# Side-chain choices in a minibinder for an MmcQ-like protein

The target is an MmcQ-like protein from Actinomycetes.

Target sequence: MTPQELSECALELPGTLDDEAFGPGATVFKVEGKVFAILQDETDSQPAQVTLKCAPDLALHLRDQYPAVGPGYHVNKRHWNTVVLDSTIPSPEVREMVEHSWDRVVAGMTKAARDRLTLQRG

Starting binder sequence: MSKKEELKERARKAMQTILMHFVMLLQSPPEDRKEPGYNEKPMKKTIKEAIKELKKVKKELKEELDKEPDPELEKLYKAVKKVIKKAKKLL

All structures and binding outcomes here are computed predictions, and none has been tested by experiment.

## 1. Q27M

Q27M, in binder helix 1, gives a poorer predicted binder and is dropped. Gln27 lies against target Lys34 and Val35 and hydrogen-bonds to the Val35 backbone. Methionine cannot donate that bond, a plausible cause, although the variant cannot be placed reliably on the target.

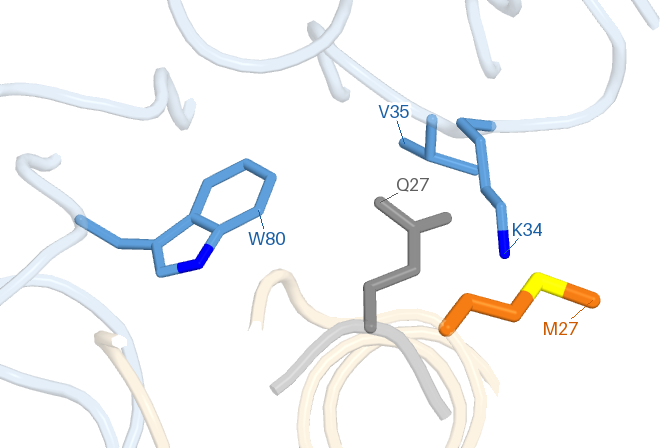
Q27M overlaid on the earlier design's pose, with the old side chain gray, the new one orange, and target Lys34, Val35 and Trp80 blue. Here and below, any dashes link polar atoms that lie close in one sampled model; the text follows the consensus of the predictions, so the two can differ.

## 2. I18Y and V23F

Together, I18Y and V23F are predicted to impair binding severely, so neither stays. In helix 1, Ile18 touches target Phe22, while Val23 sits against target Val35, Ile38 and Trp80. The larger rings may crowd these surfaces, but their placement is too uncertain to tell.

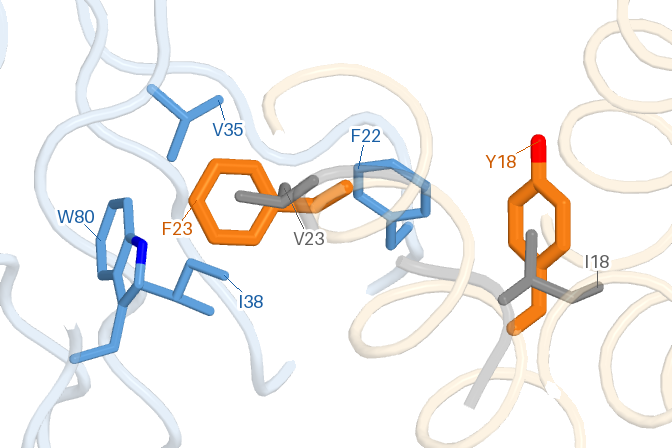
V23F and I18Y with target Phe22, Val35, Ile38 and Trp80.

## 3. Q16N

Q16N leaves predicted affinity essentially unchanged. Both amides hydrogen-bond from helix 1 to target Gln40, so the shorter side chain apparently reaches well enough. The starting sequence remains the best design so far.

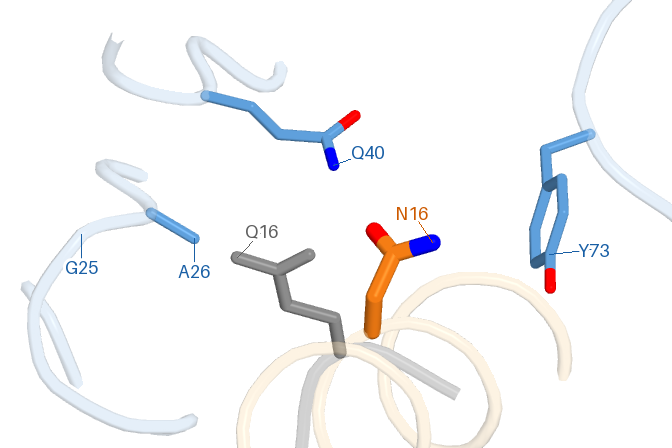
Q16N with target Gly25, Ala26, Gln40 and Tyr73.

## 4. L19M and Q27M

With L19M and Q27M, the design is predicted to bind far more weakly and is set aside. Binder Leu19 normally rests on target Phe22 and Val28, and Gln27 bonds to the target backbone. The variant has no dependable modelled position. The loss exceeds that of Q27M alone, suggesting that flexible methionine is a poor substitute for branched leucine in this combination.

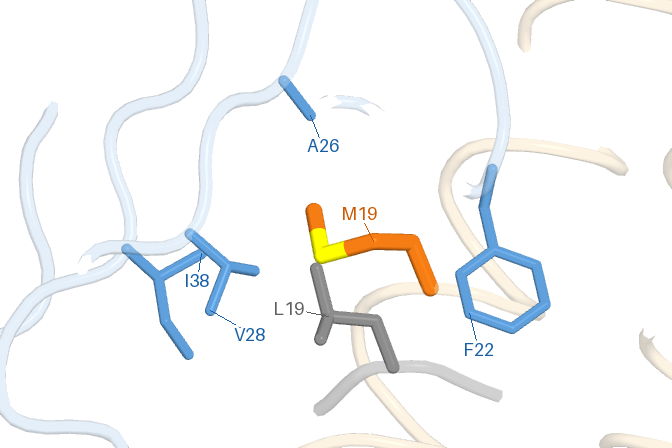
L19M with target Phe22, Ala26, Val28 and Ile38.

## 5. V83W

Predicted affinity is lower with V83W, in helix 4, so valine stays. Tryptophan keeps valine's contact with target Phe22 and adds a hydrogen bond to its backbone. Among other shifts, however, binder Met15 leaves target Phe22 and Gly23, and binder Met24 leaves target Trp80. Accommodating the large ring may cost more packing than the new bond repays.

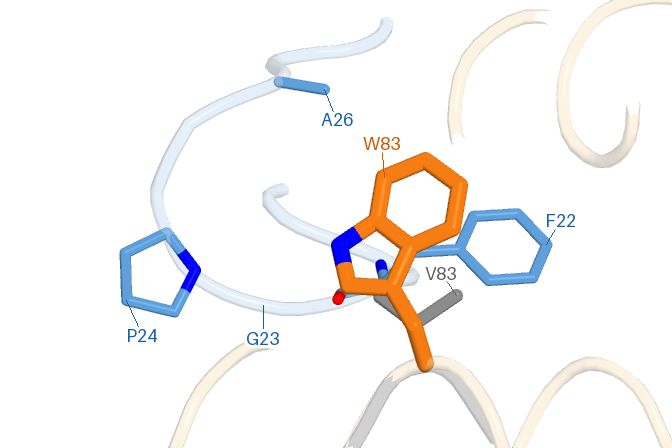
V83W, with the old binder overlaid on the new pose, and target Phe22, Gly23, Pro24 and Ala26.

## 6. E35R

The loop replacement E35R makes little difference to predicted binding and is not adopted. Glu35 forms a salt bridge with target Arg78, whereas Arg35 touches the same residue with a like charge. The contacts do not explain why this reversal is tolerated.

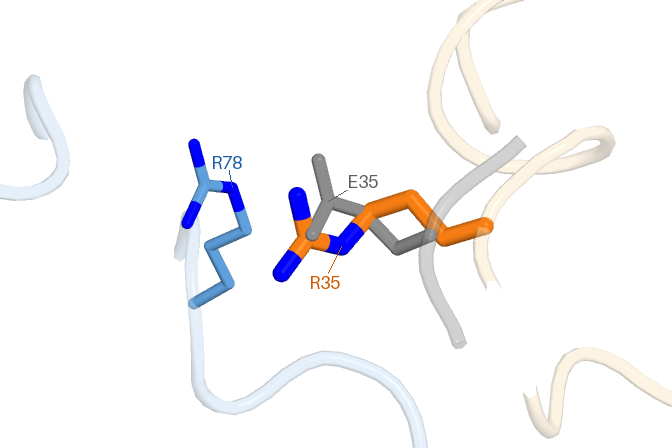
E35R with target Arg78.

## 7. D32E

D32E, in helix 2, is predicted to improve binding greatly and gives the best design so far. Asp32 touches and hydrogen-bonds to target His79. Glu32 still touches that ring but forms a salt bridge with target Lys53, while binder Glu35 gains a hydrogen bond to His79. Since the charge is unchanged, the benefit probably comes from the reach of an extra methylene group.

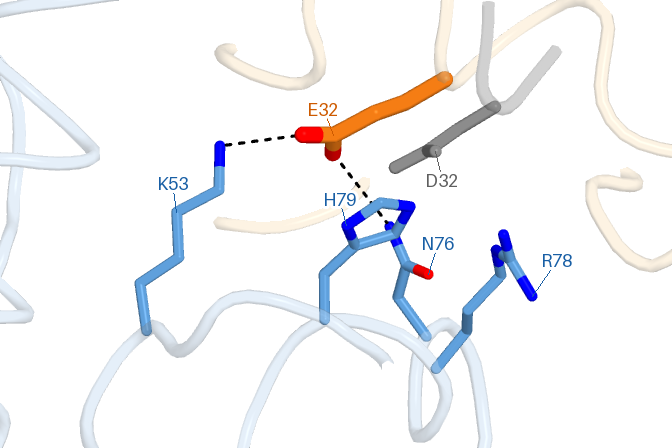
D32E with target Lys53, Asn76, Arg78 and His79.

## 8. V23Y and M24R

The modelled interface deteriorates sharply with V23Y and M24R, and both are discarded. Binder Val23 contacts target Val35 and Trp80; tyrosine gives up Trp80, reaches target Phe22 and Val28, and hydrogen-bonds to target Lys30. Binder Arg24 keeps methionine's contacts with target Val75 and Asn76 and bonds to the Val75 backbone. Fitting bulky polar groups here may outweigh the added bonds, but the two effects cannot be separated.

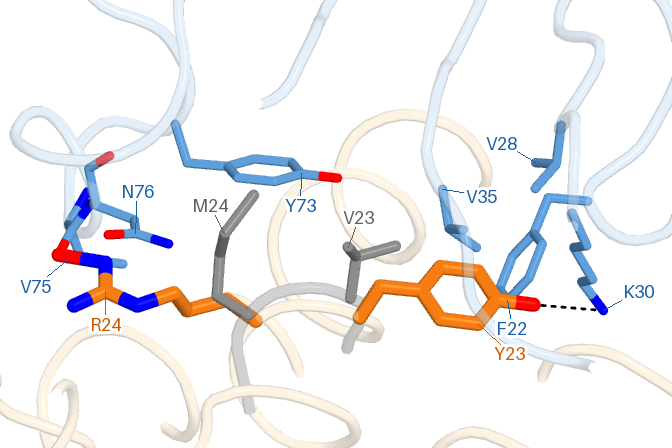
V23Y and M24R with target Phe22, Val28, Lys30, Val35, Val75 and Asn76.

## 9. M20F

M20F, in helix 1, makes a better predicted binder and is carried forward alongside D32E. Met20 meets target Ile38 and Tyr73. Phenylalanine keeps both and also reaches target Gln40, Thr51 and Val75, so its broad, rigid ring seems to fill this patch more completely.

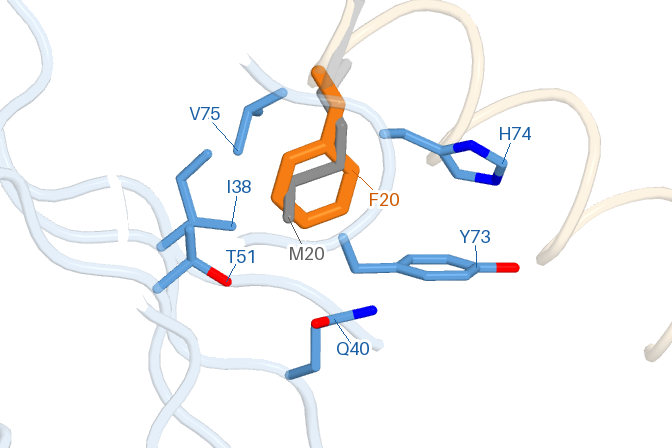
M20F with target Ile38, Gln40, Thr51, Tyr73, His74 and Val75.

## 10. F20N

F20N lowers predicted affinity. Where binder Phe20 makes broad contact, asparagine only grazes target Ile38, Tyr73 and Val75. A short polar amide probably leaves this largely nonpolar surface poorly covered, and Phe20 stays.

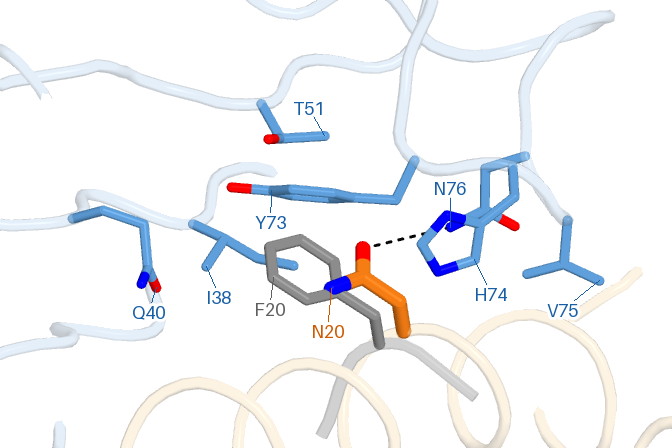
F20N with target Ile38, Gln40, Thr51, Tyr73 and Val75.

## 11. F20L

The F20L variant is predicted to bind more weakly than the best design so far and is dropped. Leucine contacts target Ile38, His74 and Val75, but misses Gln40, Thr51 and Tyr73. Hydrophobicity alone appears insufficient without the ring's size and shape.

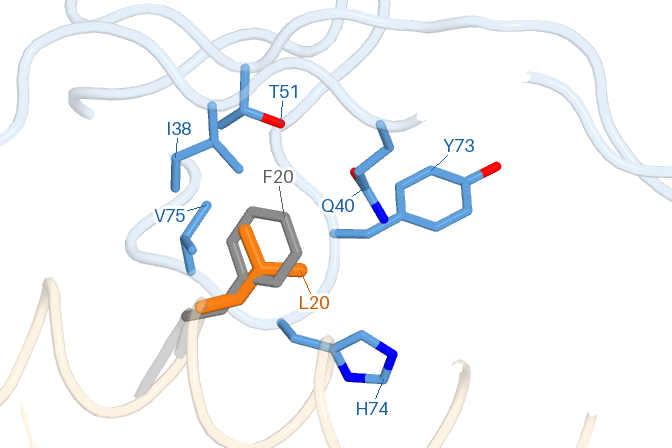
F20L with target Ile38, Gln40, Thr51, Tyr73, His74 and Val75.

## 12. M24E

Predicted binding holds about steady with M24E, in helix 1. Met24 lies against target Val75, Asn76 and Trp80. Glutamate loses Trp80 but hydrogen-bonds to the Asn76 backbone, perhaps an even trade. Methionine is retained.

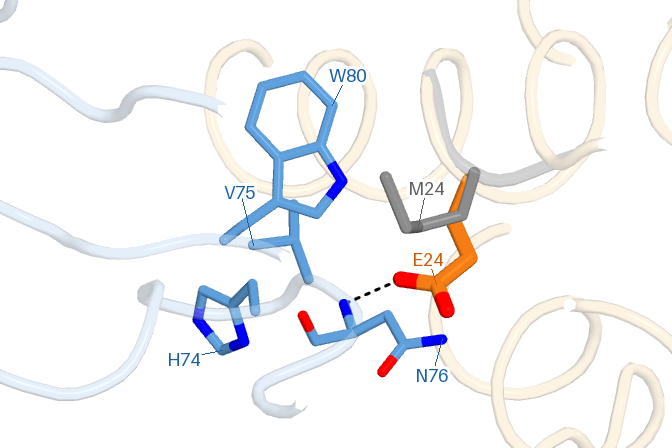
M24E with target His74, Val75, Asn76 and Trp80.

## 13. H21T

H21T has no appreciable effect on predicted affinity and is not kept. Histidine and threonine at this helix 1 position both merely brush target His74, so there is probably little interaction to lose.

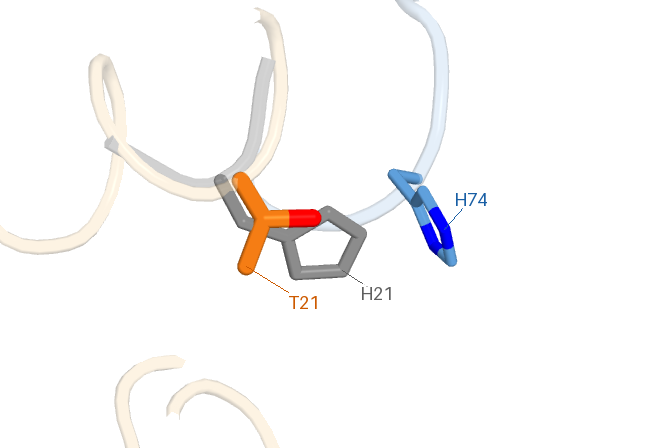
H21T with target His74.

## 14. M15V and E32L

Combining M15V and E32L yields a much poorer predicted binder, and neither is kept. Binder Met15 covers target Phe22 and Gly23, while valine reaches only Phe22. Binder Leu32 just skims target Asn76, the salt bridge to target Lys53 disappears, and binder positions 32 and 35 both lose target His79. Dismantling this polar network is a likely cost, though the shorter side chain at 15 may also contribute.

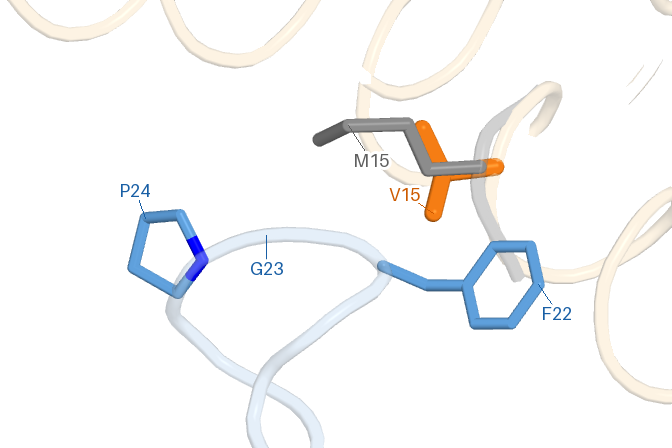
M15V with target Phe22, Gly23 and Pro24.

## 15. H21L and F22A

With H21L and F22A in helix 1, the design is predicted to bind more tightly, and both are carried forward. Leu21 settles against target His74, which histidine hardly reached. The binder's own Phe22 contacts target Phe22, and alanine nearly gives up that contact. Elsewhere, binder Thr17 gains target His74, binder Leu76 gains target Pro24, and binder Lys86 hydrogen-bonds to the backbone of target Ala21. The binder may sit more snugly, but neither replacement can be credited alone.

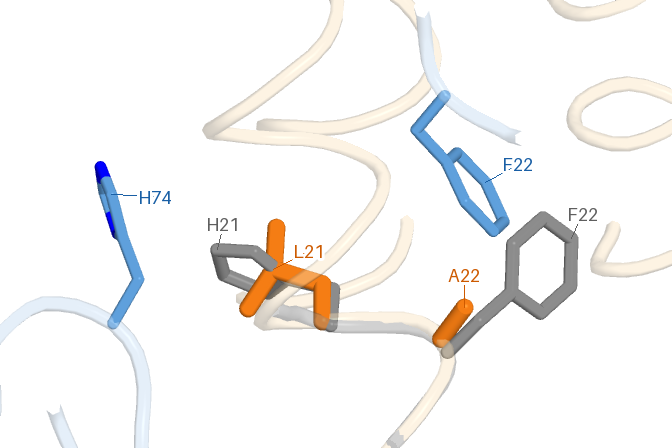
Binder replacements H21L and F22A with target Phe22 and His74.

## 16. I18W and M24L

Predicted affinity is far lower with I18W and M24L, so the pair is dropped. Binder Trp18 touches target Phe22 as isoleucine did, while Leu24 keeps target Asn76 but loses Val75 and Trp80. Binder Arg12 also loses target Thr43, and binder Gln16 loses target Gly25 and Ala26. These scattered losses suggest a shift of helix 1, which either replacement could cause.

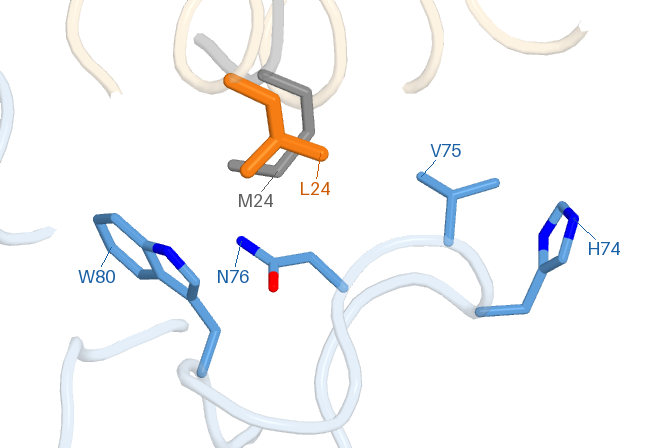
M24L with target His74, Val75, Asn76 and Trp80.

## What this target wants from a binder

The best design overall carries M20F, H21L, F22A and D32E, and is a far better predicted binder than the start.

Final sequence: MSKKEELKERARKAMQTILFLAVMLLQSPPEERKEPGYNEKPMKKTIKEAIKELKKVKKELKEELDKEPDPELEKLYKAVKKVIKKAKKLL

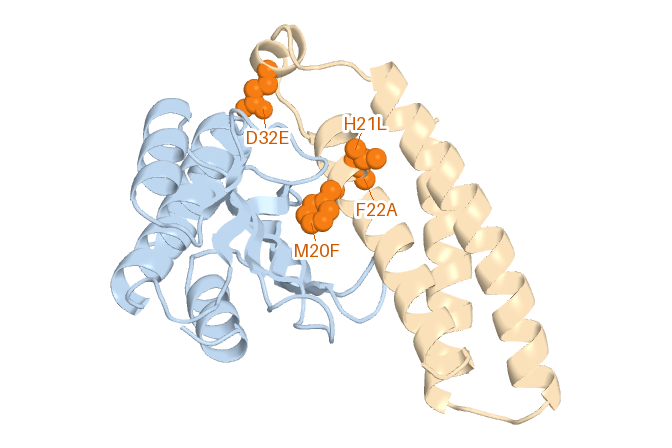
The final complex, with the target pale blue, the binder pale orange, and side chains that differ from the start as orange spheres.

The predictions favor a largely nonpolar face on binder helix 1. Phenylalanine suits position 20 better than methionine, leucine or asparagine. Binder Met15, Ile18 and Leu19 surround target Phe22, helped by Val83 from helix 4, while compact Val23 meets target Val35 and Trp80. Binder Leu21 and Ala22 are favored as a pair.

The favored polar groups are Gln27, which bonds to the backbone of target Val35, and Glu32, long enough to reach target Lys53. Other binder positions are more forgiving: Q16N, M24E and E35R each leave predicted binding about the same.

The models argue against methionine at binder position 27 and tryptophan at 83. Large aromatics at 18 or 23 also look unfavorable, although they appear only in paired replacements. An added hydrogen bond does not reliably raise predicted affinity when existing packing is lost along the way.